Editing a nanobody against a YdhG-like protein

A lone tyrosine supplied the only aromatic ring at this site on the target, a YdhG-like domain-containing protein from Lishizhenia. It sat on a helix, amid a surface of mixed greasy, polar and charged side chains.

Target sequence: MEEISHIYLKQDEPLQSCWLALRTIIRKQDSLITECVKYGSPCFLYRDKILCYLWKDKKSNQPYILFSDGNSLHHPALDFKGRKKMKSMEIDPLQDIPIALVKEVLDEAIKVKNEKLSK

Starting nanobody: QVQLVESGGGLVQPGGSLRLSCAASGSIYSIALMGWYRQAPGKQRELVAHILDESDTLYADSVKGRFTISRDNAKNTVYLQMNSLKPEDTAVYYCNEWGFRGGYISGRSPGRYGSWGQGTQVTVSS

Every structure and outcome here came from computation, with nothing measured at the bench. Residues are numbered sequentially along each chain, and belong to the nanobody unless marked as the target's. The starting nanobody, which had no reliably modelled placement on the target, was the first running best.

The first design changed Trp98 to Asn and Ile105 to Leu in CDR3, the third binding loop, and was predicted to perform worse than the running best. Neither molecule docked convincingly, so contacts could not explain why.

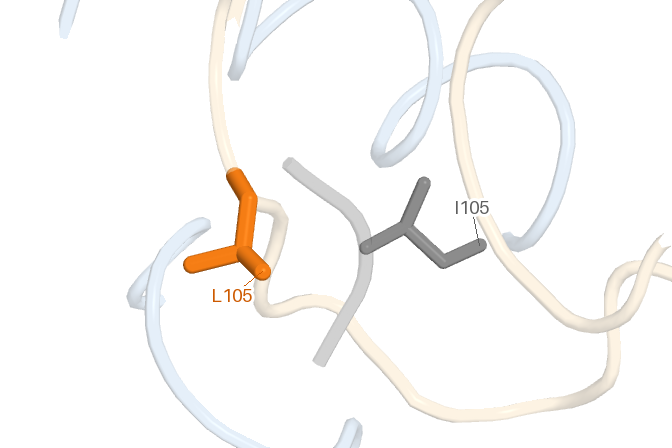
Ile105 to Leu, old side chain gray and new orange, with the old binder laid onto the new pose and no target residue (otherwise blue) near enough to draw. In every panel, a dashed line is a polar contact in that particular model; the text goes by what most predictions agree on, which may be fewer bonds.

Ser55 to Met with Asp56 to Gln, both in CDR2, was flagged for a possible loss of predicted affinity. The pair added bulk and removed a negative charge, but the placement remained too uncertain to interpret.

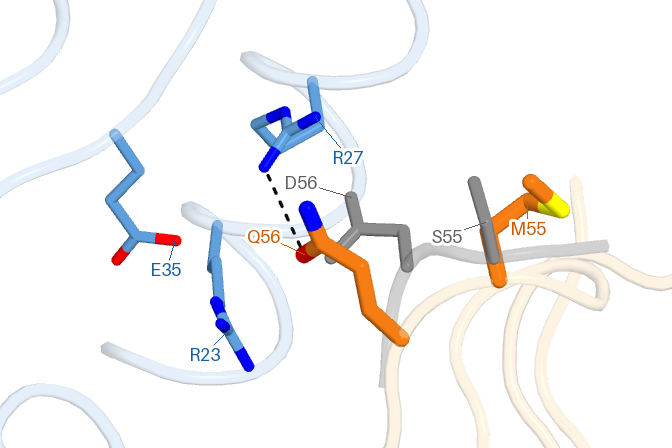
Ser55 to Met and Asp56 to Gln, with target Arg23, Arg27 and Glu35.

For Ala32 to Leu in CDR1 and Ser109 to Tyr in CDR3, the computed outcome was positive for binding. A credible pose emerged, with Leu32 against target Thr24 and Lys28, and Tyr109 grazing target Ser17 and Leu94. Leucine may have suited that helix because threonine and lysine both offer hydrocarbon surface, though either edit could have been responsible. Both were carried forward.

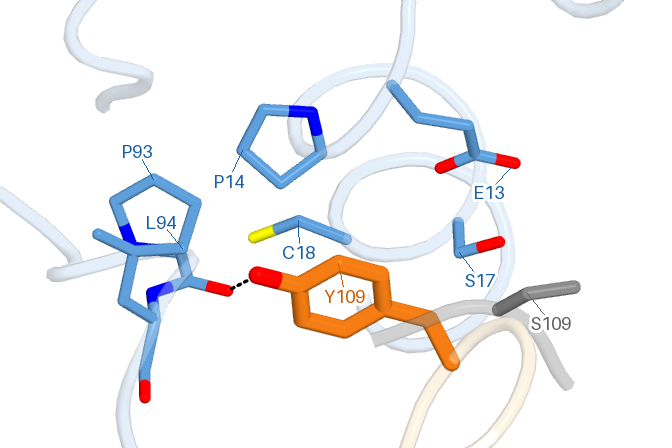
Ser109 to Tyr, with target Glu13, Pro14, Ser17 and Leu94.

Leu58 to Ile in CDR2, with Pro110 to Gly in CDR3, seemed to help predicted binding. Leu58 had rested on target Ser5 and Arg23, whereas Ile58 met target Ser5, Tyr8 and Leu9, a greasier patch that plausibly suited it. Gly110 gave up the proline's contact with target Glu13. The pose moved, and Lys64 lost its salt bridge to target Glu3 while Tyr113 left target Ala21. Both edits were kept.

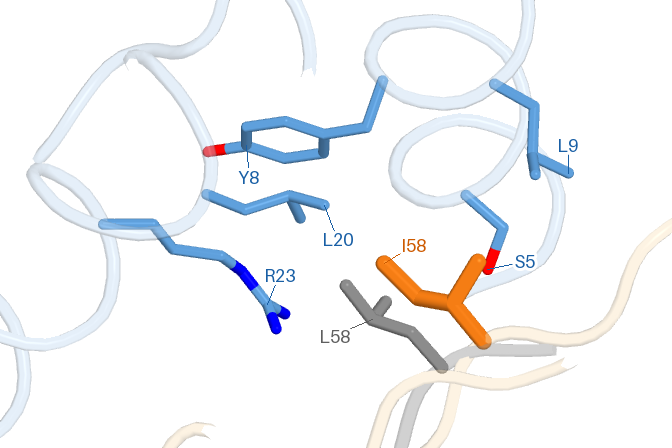
Leu58 to Ile, with target Ser5, Tyr8, Leu9, Leu20 and Arg23.

The design with Asp56 to Ala and Ile105 to Phe was predicted to perform far worse than the running best. Asp56 had formed salt bridges with target Arg23 and Arg27, while Ile105 had lain against target Ile99 and made a backbone hydrogen bond with target Ile97. No dependable pose survived. Alanine cannot pair with a charge and phenylalanine may have fitted poorly, but the effects were not separated.

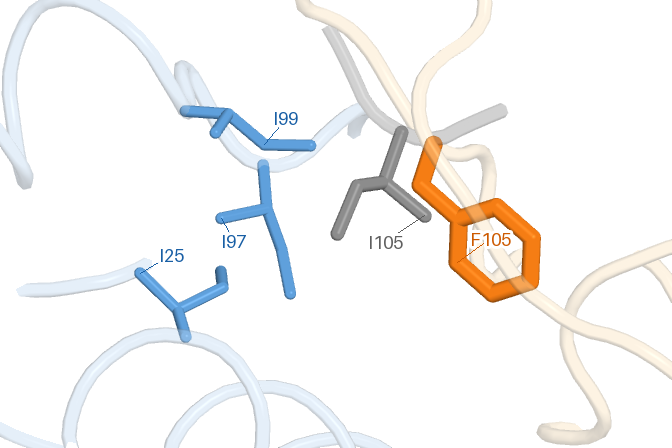
Ile105 to Phe, with target Ile25, Ile97 and Ile99.

Thr57 to Ile in CDR2, with Gly103 to Asp and Ser106 to Glu in CDR3, drew a flag for a large loss of predicted affinity. Thr57 had only brushed target Ser5, but Gly103 had hydrogen-bonded to the backbone of target Ile99 and Ala100, and Ser106 to target Asp96. The placement became uncertain, perhaps because two new acids near a target aspartate invited repulsion.

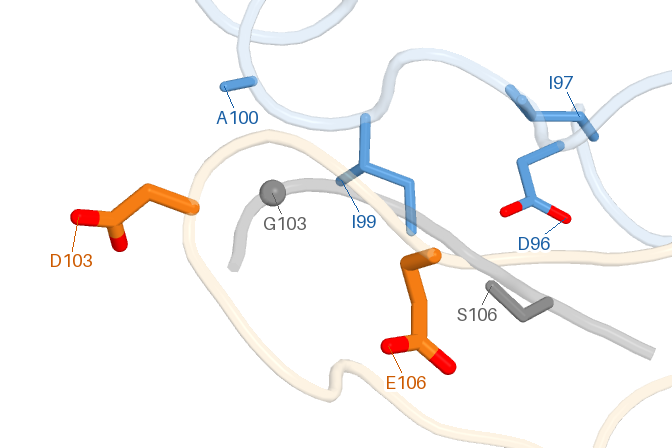
Gly103 to Asp and Ser106 to Glu, with target Asp96, Ile97, Ile99 and Ala100.

Leu33 to Phe in CDR1 and Tyr113 to Asp in CDR3 were computed as negative for binding. Phe33 reached target Ala21 and Thr24, where leucine had made no lasting contact, and Asp113 lost the tyrosine's light touch on target Pro14 and Leu94. These contacts did not readily explain the decline.

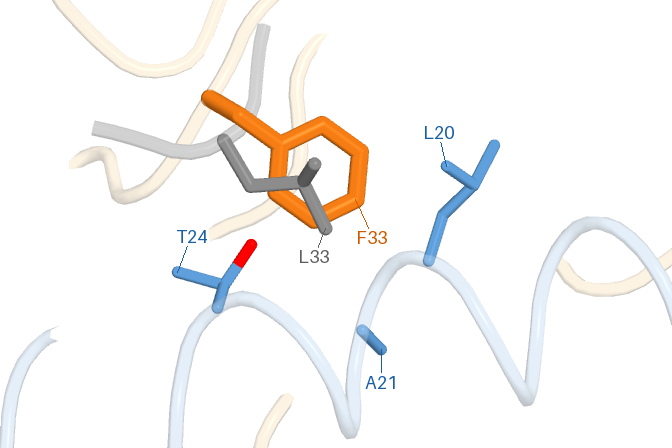
Leu33 to Phe, with target Leu20, Ala21 and Thr24.

Ile28 to Thr in CDR1 and Arg112 to Gly in CDR3 appeared to help modelled binding, and both were kept. Position 28 had no steady partner either way. Arg112 had skimmed target Leu94, Gln95 and Asp96, which glycine did not, and Leu52 stopped packing against target Lys28. No clear cause stood out. In this new running best, Gly103 and Ile105 also lacked their earlier backbone bonds.

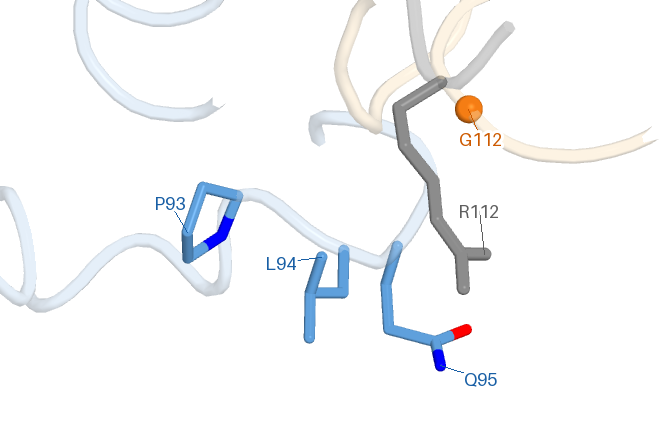
Arg112 to Gly, with target Pro93, Leu94 and Gln95.

Trp98 to Asn and Ile105 to Leu, tried again on this background, were predicted to perform far worse than the running best. Trp98 had covered target Leu20 and Ala21, while Ile105 had no stable contact. The design no longer docked reliably, possibly because a small polar amide could not replace a broad ring on that hydrophobic surface.

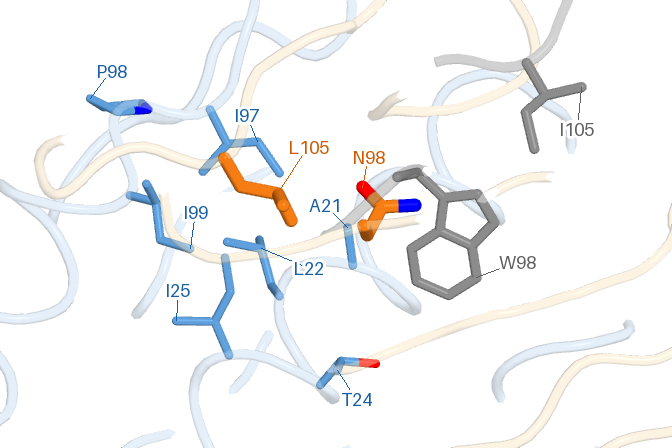
Trp98 to Asn and Ile105 to Leu, laid onto the earlier design's pose, with target Ala21, Thr24, Ile25, Ile97 and Ile99.

Ser30 to Arg in CDR1 and Leu52 to Thr in CDR2 were flagged for a steep drop in expected affinity. Arg30 brought a like charge near target Lys28 from a previously unengaged position. Leu52 had nestled against target Arg23, Thr24 and Arg27, with a backbone hydrogen bond to target Lys28, but Thr52 merely grazed target Thr24. In the altered pose Leu33 and Leu47 gained packing, while His50 and Asp56 let go of target Arg23 and Ile58 left target Tyr8.

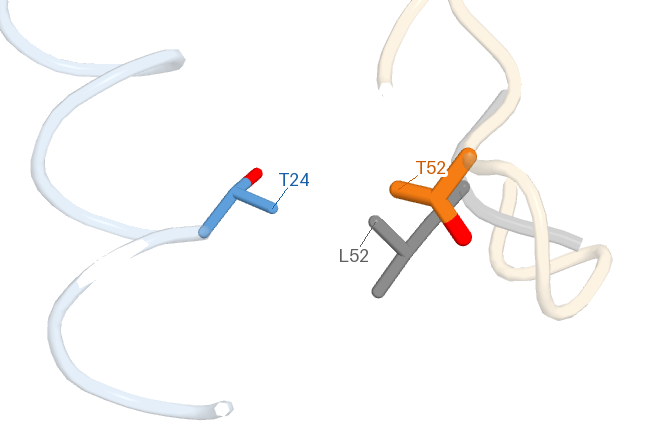
Leu52 to Thr, with target Thr24 and the old binder laid onto the new pose.

For Leu52 to Thr with the reversal Gly112 to Arg, the computed outcome was strongly negative for binding. Position 112 held no steady contact as either residue, and Thr52 again only brushed target Thr24. The same contacts came and went elsewhere as in the previous design, suggesting that the shared edit was responsible: threonine was probably too short and polar for leucine's place.

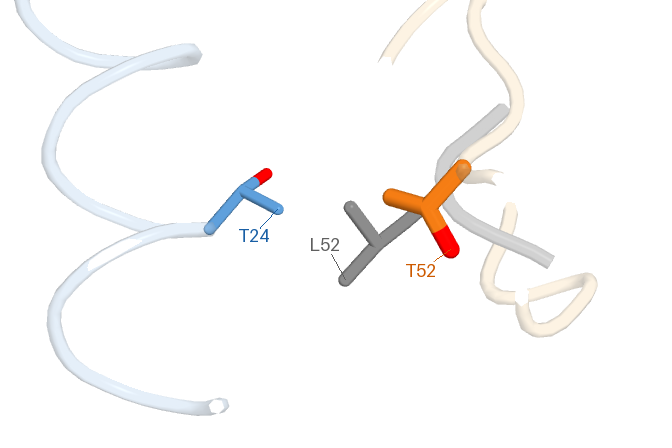
Leu52 to Thr beside target Thr24, with the old binder overlaid on the new pose.

Tyr59 to Phe in CDR2, with Gly103 to Ile and Tyr104 to Pro in CDR3, seemed to hurt predicted binding badly. Position 59 still skimmed target Leu9, Ile103 traded faint contacts for a backbone hydrogen bond to target Asp96, and Leu52 regained packing with target Lys28. However, Tyr104 had lain across target Pro14, Pro93 and Leu94, whereas proline only grazed target Asp96. Losing the aromatic ring and stiffening the loop could both have mattered.

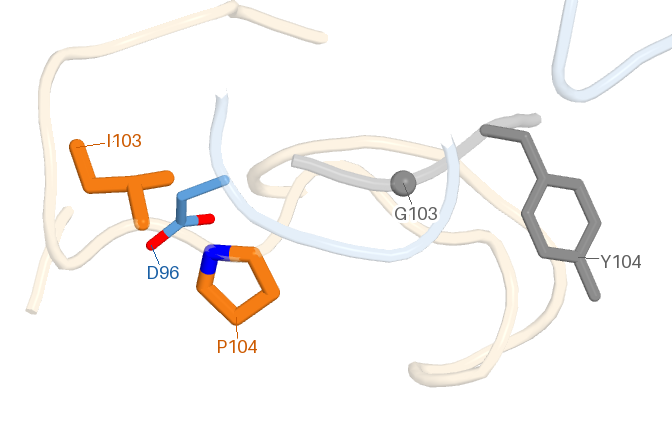
Gly103 to Ile and Tyr104 to Pro, with target Asp96 and the old binder laid onto the new pose.

The design carrying Gly103 to Leu and Tyr113 to Gly was predicted to fare far worse than the running best. Position 113 was unengaged before and after. Leu103 bonded to the backbone of target Ile99 and leaned on target Ala100, but the nanobody shifted. Despite new packing elsewhere, His50 lost target Arg23, and Leu52 lost target Arg27 and Lys28, so gains in CDR3 may have come at CDR2's expense.

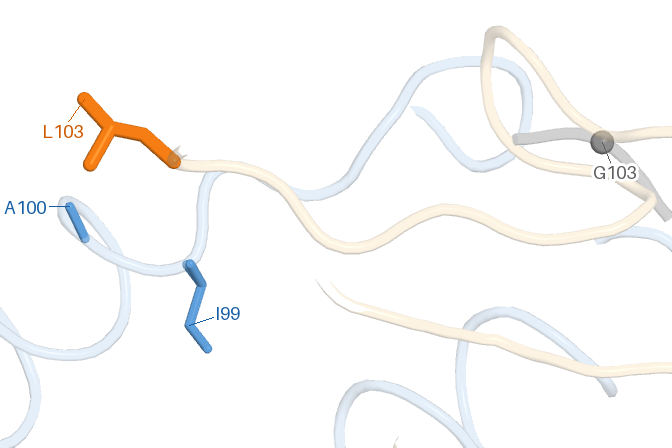
Gly103 to Leu, with target Ile99 and Ala100 and the old binder laid onto the new pose.

Met34 to Ile in CDR1, with Leu52 to Phe, raised a flag for a possible loss of computed affinity. Ile34 dropped a faint contact with target Thr24, the only one of leucine's partners that Phe52 retained. As the pose moved, Tyr104 swapped target Pro14 for target Asp96, and Ile105 engaged target Ile25 and Ile97. A rigid ring perhaps fitted the helix less well than leucine.

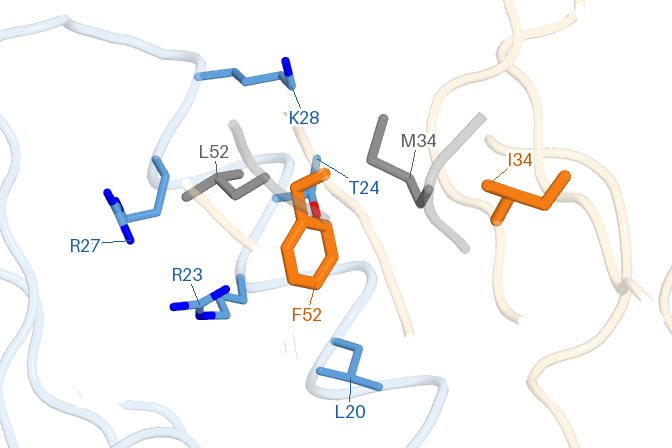
Met34 to Ile and Leu52 to Phe, with target Leu20, Arg23, Thr24, Arg27 and Lys28.

Gly99 to Arg, Arg101 to Asn and Ile105 to Leu, all in CDR3, seemed to help predicted binding and were kept. Gly99 had brushed the target and Arg101 had rested on target Asp96, but neither replacement made steady contact. In a shifted pose, Leu105 settled against target Ile25 and Ile99 and bonded to the backbone of target Ile97. Gly103 recovered its backbone bonds, and Tyr104 moved from target Pro14 to target Asp96. Since Leu105 had also appeared in losing designs, the gain could only be credited to the group.

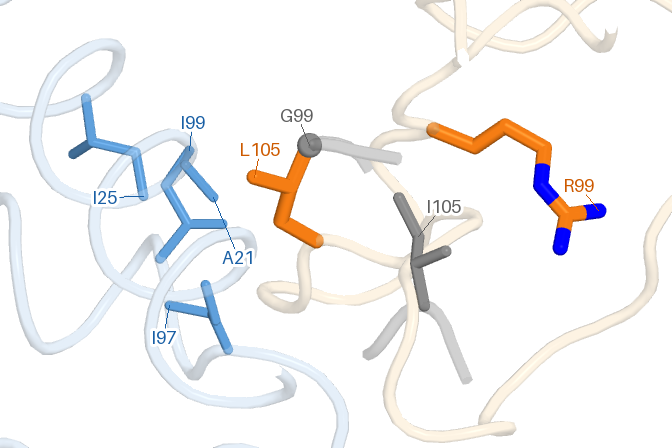
Gly99 to Arg and Ile105 to Leu, with target Ala21, Ile25, Ile97 and Ile99 and the old binder laid onto the new pose.

Glu54 to Asp in CDR2, with Gly103 to Leu, was computed as strongly negative for binding. Position 54 remained unengaged, Leu103 preserved both backbone bonds, and Leu47 and Trp98 gained packing. Asp56 escaped the like charge of target Glu35 but lost its bridge to target Arg23, and Leu52 left target Arg27. Bulk at 103 may again have unsettled CDR2 from a distance.

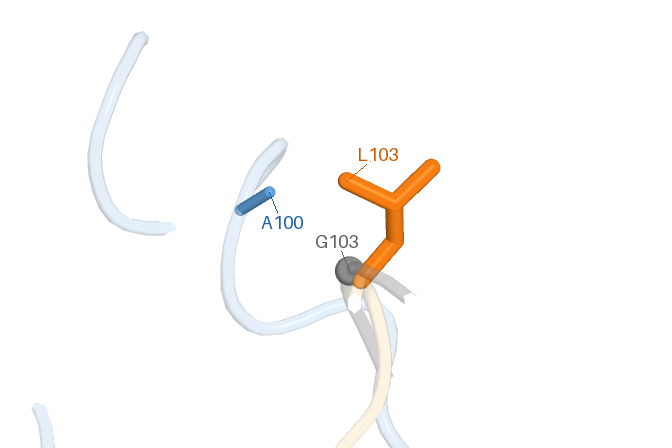
Gly103 to Leu, with target Ala100.

The overall best was the design that added Gly99 to Arg, Arg101 to Asn and Ile105 to Leu to the retained Thr28, Leu32, Ile58, Tyr109, Gly110 and Gly112. Its interface was confidently modelled, and it was predicted to bind far better than the start.

Final nanobody: QVQLVESGGGLVQPGGSLRLSCAASGSTYSILLMGWYRQAPGKQRELVAHILDESDTIYADSVKGRFTISRDNAKNTVYLQMNSLKPEDTAVYYCNEWRFNGGYLSGRYGGGYGSWGQGTQVTVSS

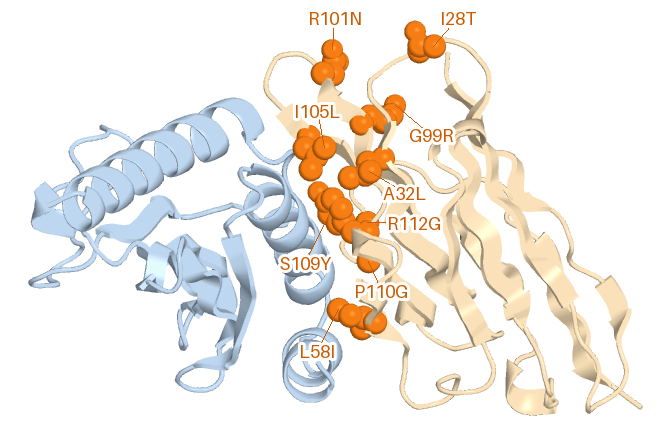
The final complex, target pale blue and binder pale orange, with side chains that differ from the start as orange spheres.

Along the target's helices, the predictions favored an acid at 56 facing target Arg23 and Arg27, leucine at 52 against target Thr24 and Arg27, isoleucine at 58 on target Tyr8 and Leu9, and tryptophan at 98 over target Ala21. In CDR3 they also favored backbone pairing with target Ile97, Ile99 and Ala100, using glycine at 103 and an aliphatic side chain at 105, while Tyr104 and Ser106 met target Asp96. Although edits always came in groups, the predictions argued against any of the side chains tried at 103, threonine or phenylalanine at 52, removing the charge at 56, and losing the aromatic rings at 98 or 104.